Student: The target is the protein FAM136A, from Tetrapoda: MAEEQQNRLQNAIDTMVKSLERDNIRKMQGKMFRCSAQCCEDNGASMQQVHHCIERCHTPLAQAQSLVTNELERFQNRLARCTMHCNDKAKDSFDSGSKEAQVKAQLEGCVIKCAEEHMNLIPSMTKKLKDALAQADK

The starting design is a 70-residue minibinder: MSLKEALGDALEFLIRVFRTAEKAKQKLLKLASRALSGGGSSPEDIRRQMREFMRKFREEIEEYRRAYRF

Folding the sequences together gives this model.
């Protein structure tokens, strides 16, 4: 039961990550390369103007990096806190004299709930990230 | 029991994807510096080197995707 829910959560995360890379990040990287090439073709530009031009071309991708990593770190931290709470409750039950089988069942049920709750967040998080990446790519 | 591993792999993949873009930026800045320092790469040479960067970049990303998907 817990392993099945963990696999479903991982599959949902994998799907979101692959979609973000394929549909948004890869396209932004291609634009960055083409933009940078144009910066290098201006024969009248100084070295500082070329550097500034290339930095401007990279800005949308730098924004994408911040947006995506911040959101995924928030998600990871929430999930970690959820599973830590499960472990704390299991330890309390064990220390209070509950049988090992009962403690394991309690821990498993708690972890399954964490996985389900966080899996339910992924569709809205994907939409939020795709919308923000599309905006940054403008 | 930890679900951190599932998310950690996804974060590592995206970090590597972003890192390759940062490496590409640094190489582009170096190429521009050589072209302007009087060593005289032609516009055609610069475009050829950019296409080569794009090819290597795509290959590196494909390698990361294969490793992450297994």

Where does it sit?

Tutor: On a mostly helical surface, where nonpolar target residues such as I13, V17, F33, V68 and L72 lie among polar ones such as E21, Q29 and H58. All structures and binding changes here are computed predictions, not observations. Each round mutates the parent, the best design so far.

Student: Binder F18 rests against target I25, A64, Q65 and V68. Would F18H make the binder better?

Tutor: Probably not; it looks worse, with no reliable pose. Histidine is smaller and more polar, and likely suits this largely nonpolar patch poorly.

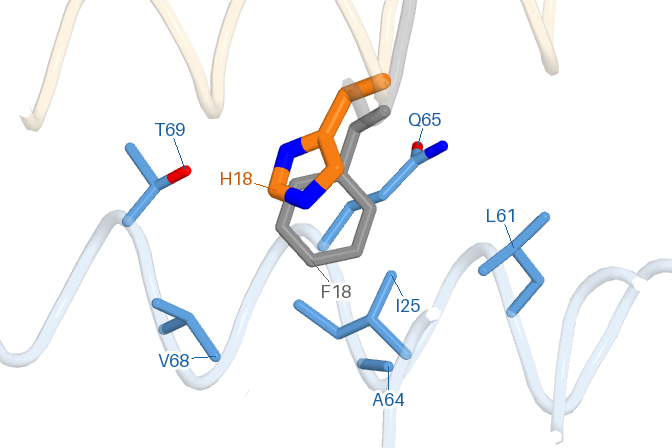
F18H near target I25, A64 and V68, with the old side chain gray, the new one orange and the target's residues blue. In every panel, a dashed line is a polar contact in that particular model; some don't hold up in repeat predictions, and the text doesn't count them.

Student: Binder K25 touches target H58 and forms a salt bridge with E55. What happens to binding with K25H?

Tutor: It likely goes up, making this the parent. The salt bridge goes, but the histidine meets target I54, E55 and H58. A compact ring may fit here better than a flexible chain.

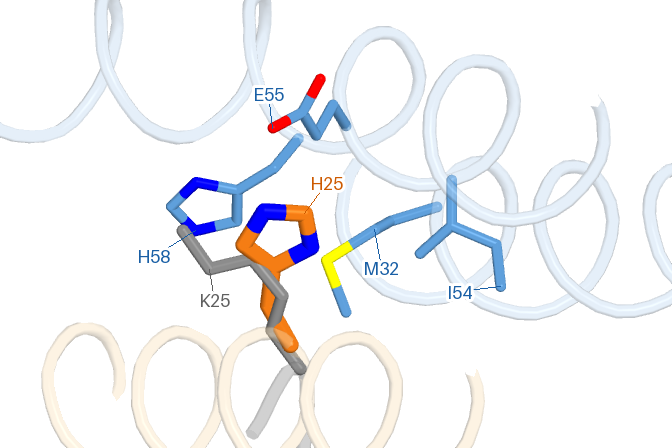
K25H near target I54, E55 and H58.

Student: Binder A6 contacts target Q10, F18 sits in its patch, and Y68 hydrogen-bonds to target D14. Does binding survive A6R, F18D and Y68P intact?

Tutor: No, predicted binding weakens sharply, leaving no trustworthy pose. Burying aspartate or putting proline in a helix could each be responsible.

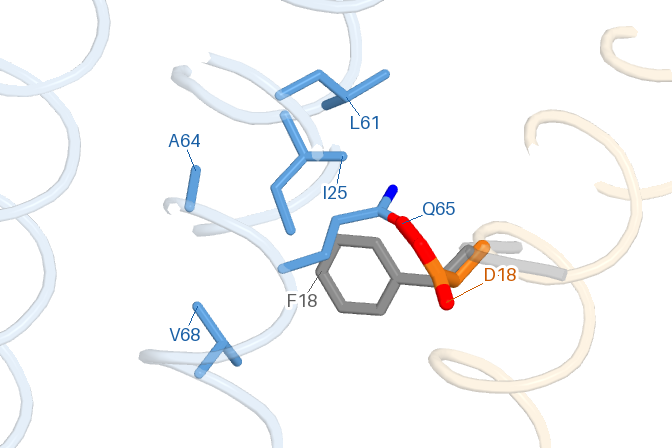
F18D near target I25, L61 and V68.

Student: Binder L36 leans on target M47, Q48 and H51. If L36E were the only difference from the parent, would binding remain the same?

Tutor: No, it is expected to decrease. The pose becomes uncertain, perhaps because a carboxylate cannot replace leucine's greasy contact with methionine.

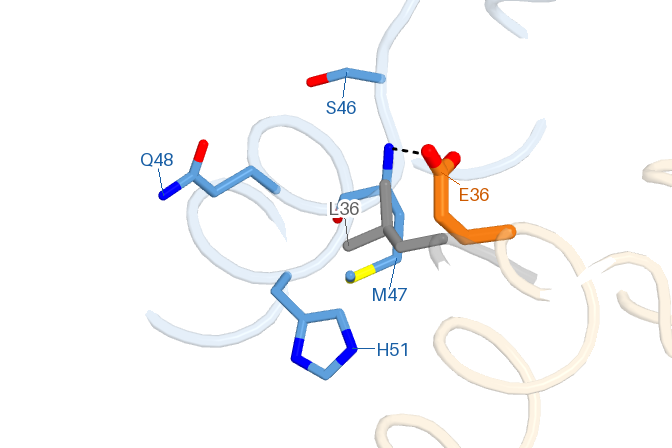
L36E near target M47, Q48 and H51.

Student: Binder L3 reaches target L79 and V111, among others; L14 touches target V17, and A24 target F33. Is the binder improved by L3K, L14W and A24D?

Tutor: It appears not; modelled binding is far worse, with no dependable pose. Two new charges and a bulky ring all replace nonpolar contacts, so the blame cannot be divided.

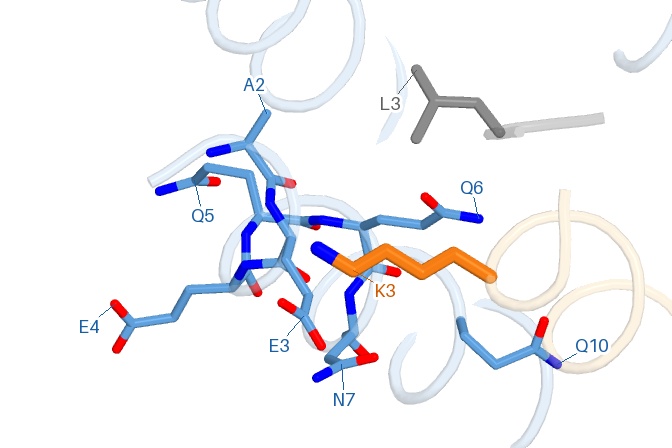
L3K near target Q6 and Q10, with the variant laid onto the parent's pose.

Student: Binder E22 only grazes target H58 and Q65. Does E22A undermine what the parent does well?

Tutor: Yes, badly, in the prediction, and no clear pose remains. Such faint contacts don't explain the loss.

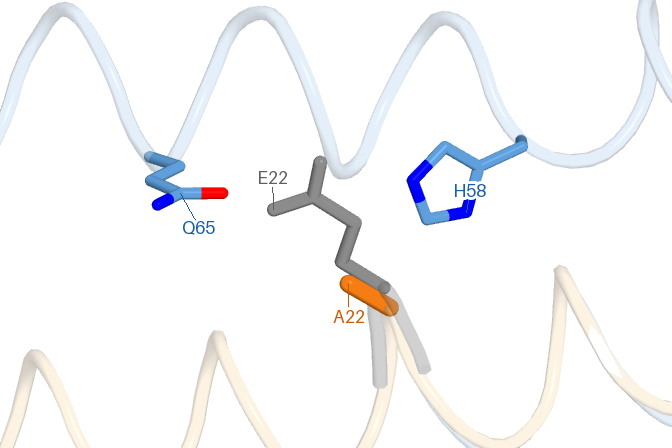
E22A near target H58 and Q65.

Student: Binder S2 and A6 make backbone hydrogen bonds to target Q6 and Q10, and L29 lies against target H51, I54 and E55. Would S2H, A6T and L29W help?

Tutor: Probably not; the variant looks worse and its placement is uncertain. Tryptophan may crowd the leucine's site, though it isn't tested alone.

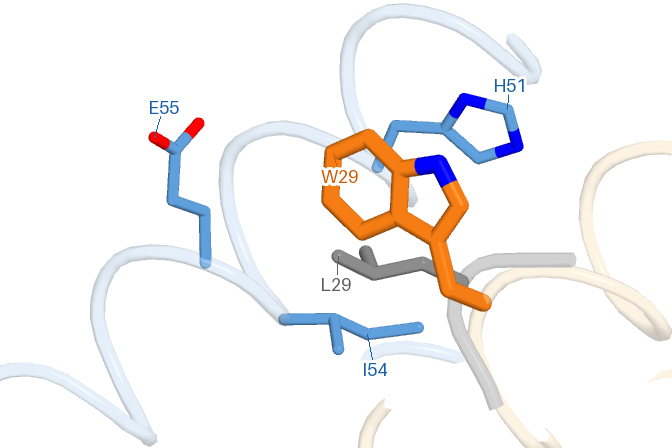
L29W near target H51, I54 and E55.

Student: Binder L14 touches target V17, L29 sits beside target I54, and R69 brushes target Q10 and D14. What happens with L14R, L29N and R69Q?

Tutor: Binding likely drops steeply, with no credible pose. Making both leucines polar plausibly removes hydrophobic packing.

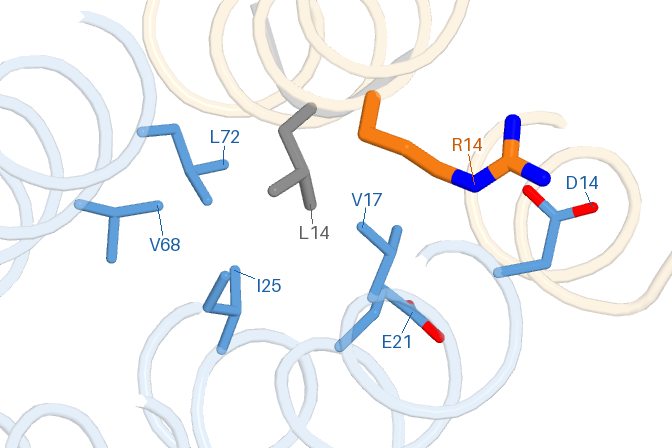
L14R near target V17, E21 and I25, with the variant laid onto the parent's pose.

Student: Binder A6 contacts target Q10, while M54 covers target F33, S36 and A37. Does binding survive A6F and M54E?

Tutor: Yes, and it is predicted to improve, so both carry forward. The phenylalanine spans target Q10, I13 and D14, while the glutamate keeps only F33. The ring's extra surface may outweigh that loss, but neither mutation is isolated.

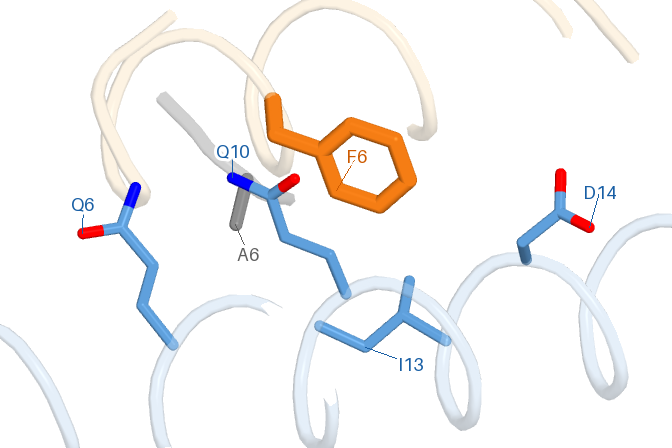
A6F near target Q10, I13 and D14.

Student: Binder L11 meets target T69, L72 and E73, and F18 still lies against target I25 and V68. With L11D and F18E, would binding remain the same?

Tutor: No, it is expected to fall greatly, and the pose is unresolved. Both put negative charge against nonpolar surface, and target E73 might also repel the aspartate.

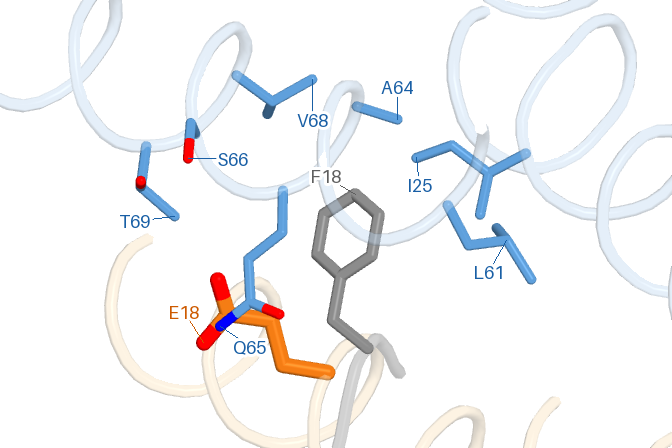
F18E near target I25, A64 and V68, with the variant laid onto the parent's pose.

Student: Binder P43 has no steady contact, E54 touches target F33, and R65 pairs with target E21, near the like-charged R26. Is the binder improved by P43I, E54M and R65V?

Tutor: It appears not; computed binding worsens greatly, without a reliable pose. Losing the salt bridge is one candidate among the changes.

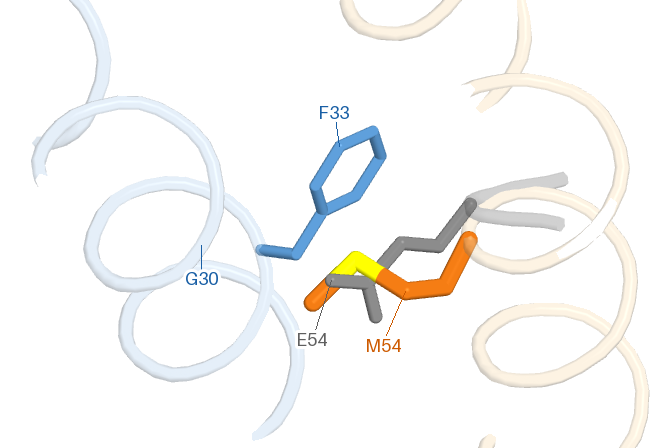
E54M near target G30 and F33.

Student: Binder L7 contacts target I13, F75 and Q76, L14 touches target V17, and P43 remains free. Do L7Y, L14I and P43K undermine the parent?

Tutor: No, they are predicted to build on it, and all are kept. The tyrosine lies against target I13, L72 and Q76 and hydrogen-bonds to L72's backbone. The isoleucine adds target I25, and the lysine hydrogen-bonds to target E41's backbone. Any of these could contribute.

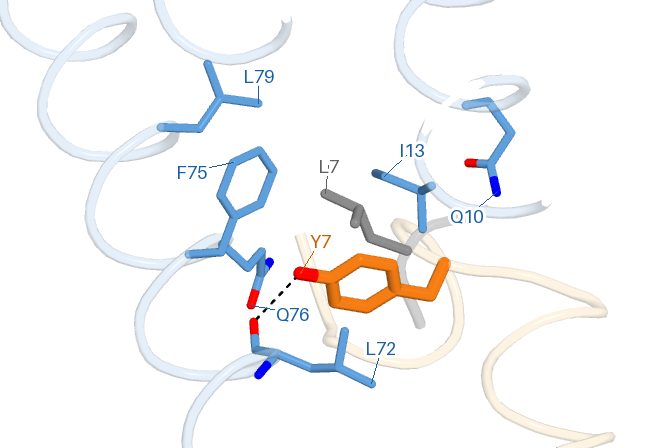
L7Y near target I13, L72 and Q76.

Student: Binder Y7 has that bond to target L72, and F70 lies along target D14, V17 and K18. Would Y7L and F70L make the binder better?

Tutor: Probably not; it looks far worse. Binder L7 returns to target I13, F75 and Q76 without the hydrogen bond, and L70 shifts to target Q10, N11 and D14. One or both rings seem to matter.

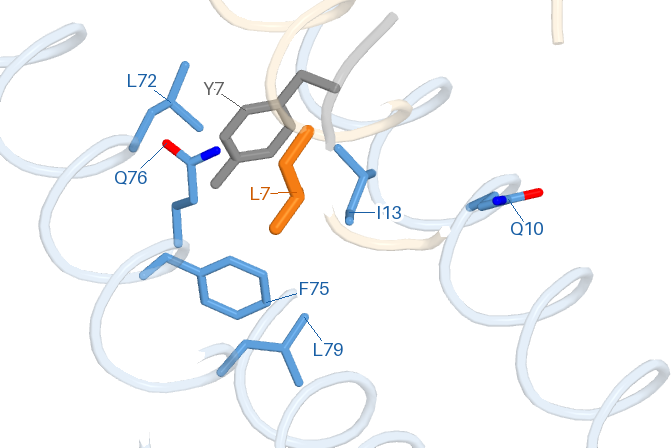
Y7L near target I13, L72 and F75.

Student: Binder F6 now sits against target I13, F75, Q76 and L79, and A21 hardly reaches target Q29. What happens with F6L and A21S?

Tutor: Binding likely rises, giving a new parent. The leucine keeps the same neighbours, and the serine hydrogen-bonds to target Q29. That bond is a plausible, unproven source of the gain.

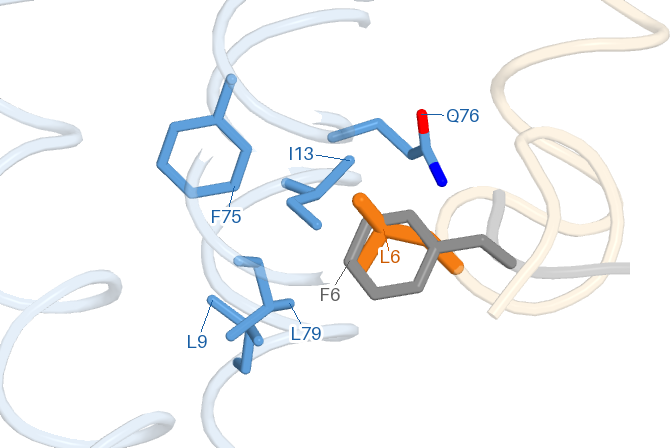
F6L near target I13, F75 and L79.

Student: Binder E54 touches target F33, and R65 still pairs with target E21. Does binding survive E54K and R65L?

Tutor: No, it weakens greatly in the model. The lysine still meets target F33, but the leucine scarcely reaches target E21. Suspicion again falls on the lost salt bridge, although position 54 changes both times.

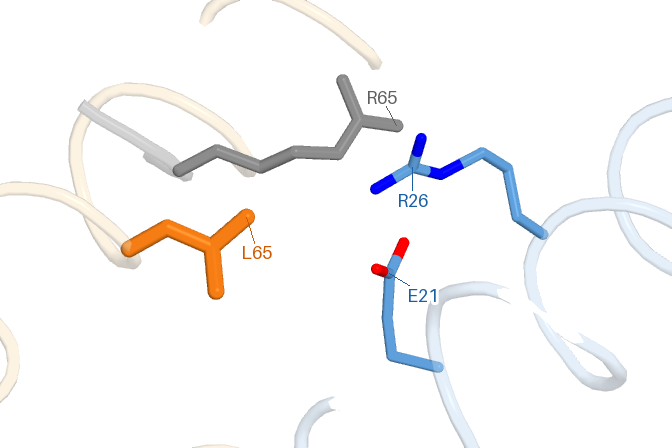
R65L near target E21 and R26.

Student: Binder L6 contacts target I13, F75, Q76 and L79; E22 skims target H58 and Q65, and I61 target E21 and Q29. With L6F, E22R and I61M, would binding remain the same?

Tutor: No, it is expected to increase, so this becomes the parent. The phenylalanine trades target I13 for L9, and the methionine stays marginal. The arginine rests on target H58 and hydrogen-bonds to Q65, so its reach may help, though credit is shared.

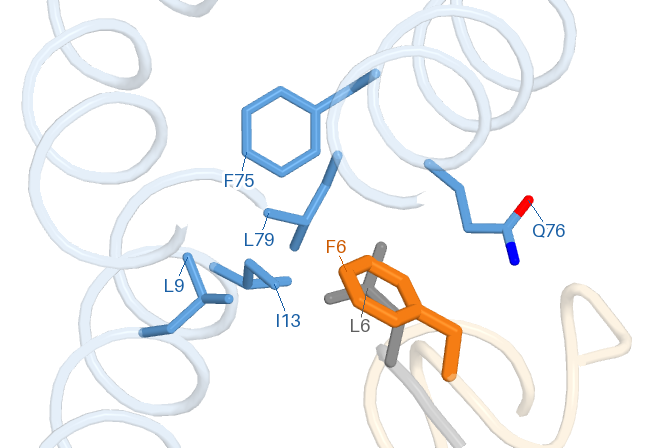
L6F near target L9, F75 and L79.

Student: Binder Y7 bonds to target L72, F18 covers target I25 and V68, and L29 meets target I54. Is the binder improved by Y7N, F18H and L29P?

Tutor: It appears not; predicted binding is far worse, with no convincing pose. Histidine at 18 already fares poorly alone, asparagine lacks tyrosine's surface, and proline may distort the helix.

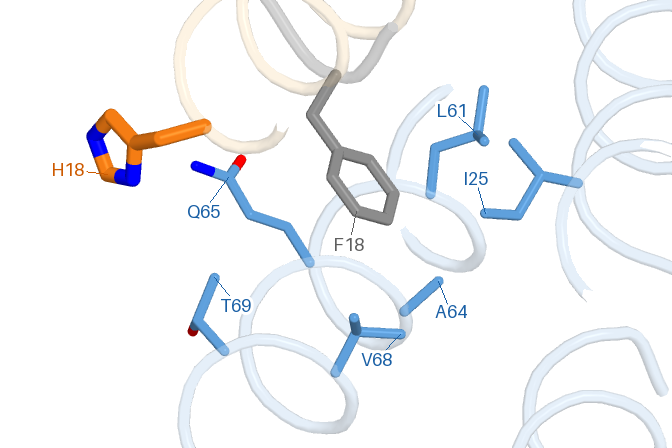
F18H near target I25, A64 and V68, with the variant laid onto the parent's pose.

Student: Binder F18 holds its patch, and F70 touches target K18 and R22. Do F18I and F70S undermine the parent?

Tutor: Yes, modelled binding declines. The isoleucine keeps target Q65 and V68 but loses I25 and A64, and the serine has no steady contact. Lost aromatic surface at either position could explain it.

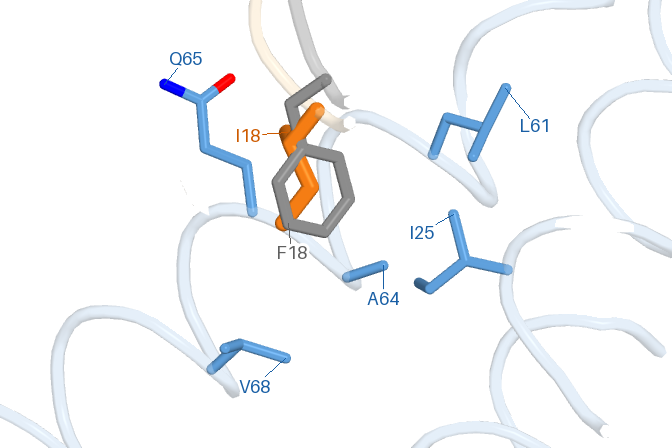
F18I near target I25, Q65 and V68.

Student: Binder L3 lies against target E73 and Q76. Would L3M make the binder better?

Tutor: Probably not; it looks about unchanged, so the parent stays. The methionine touches target L72 and E73, apparently an even trade.

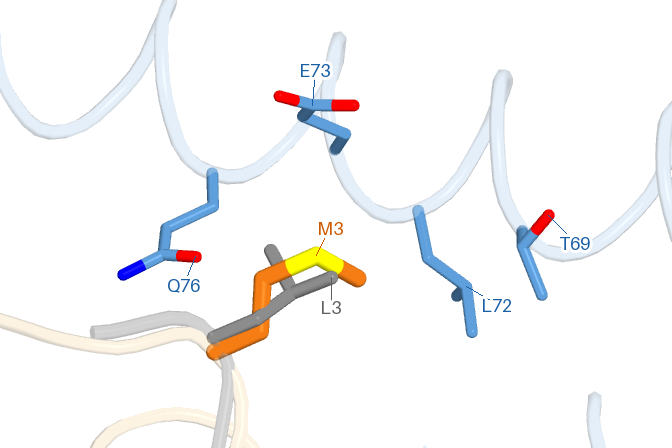
L3M near target L72, E73 and Q76.

Student: Which design comes out best?

Tutor: The one formed by L6F, E22R and I61M, predicted to bind far better than the start, with a confident interface: MSLKEFYGDALEFIIRVFRTSRKAHQKLLKLASRALSGGGSSKEDIRRQMREFERKFREEMEEYRRAYRF

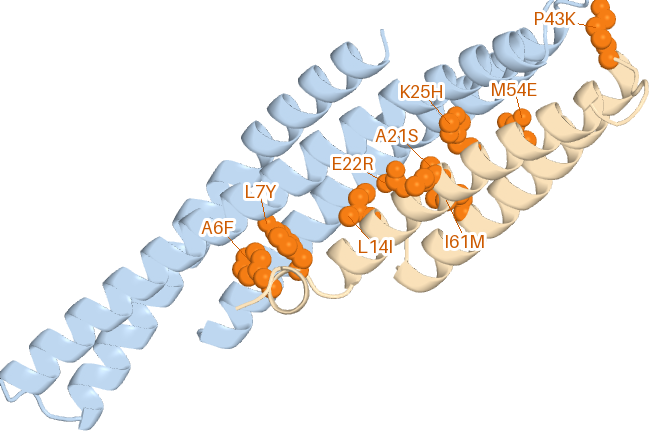
The whole final complex, with the target pale blue, the binder pale orange and side chains that differ from the start as orange spheres.

Student: So what does this target want from a binder?

Tutor: The predictions favor nonpolar anchors along the site. Binder F18 covers target I25, A64 and V68, and every variant replacing it fares worse. Position 6 takes phenylalanine or leucine beside target F75 and L79, and Y7 combines packing with a hydrogen bond to target L72. Aliphatic side chains suit binder positions 14, 29 and 36, while 3 accepts leucine or methionine.

Among polar contacts, they favor binder H25 by target H58, S21 by target Q29, R22 by target Q65 and R65 paired with target E21. Only the histidine's gain is isolated.

They disfavor charge at binder positions 11, 14, 18 and 36, proline within helices, alanine at 22 and shrinking F70, though most of those warnings come from combined mutations.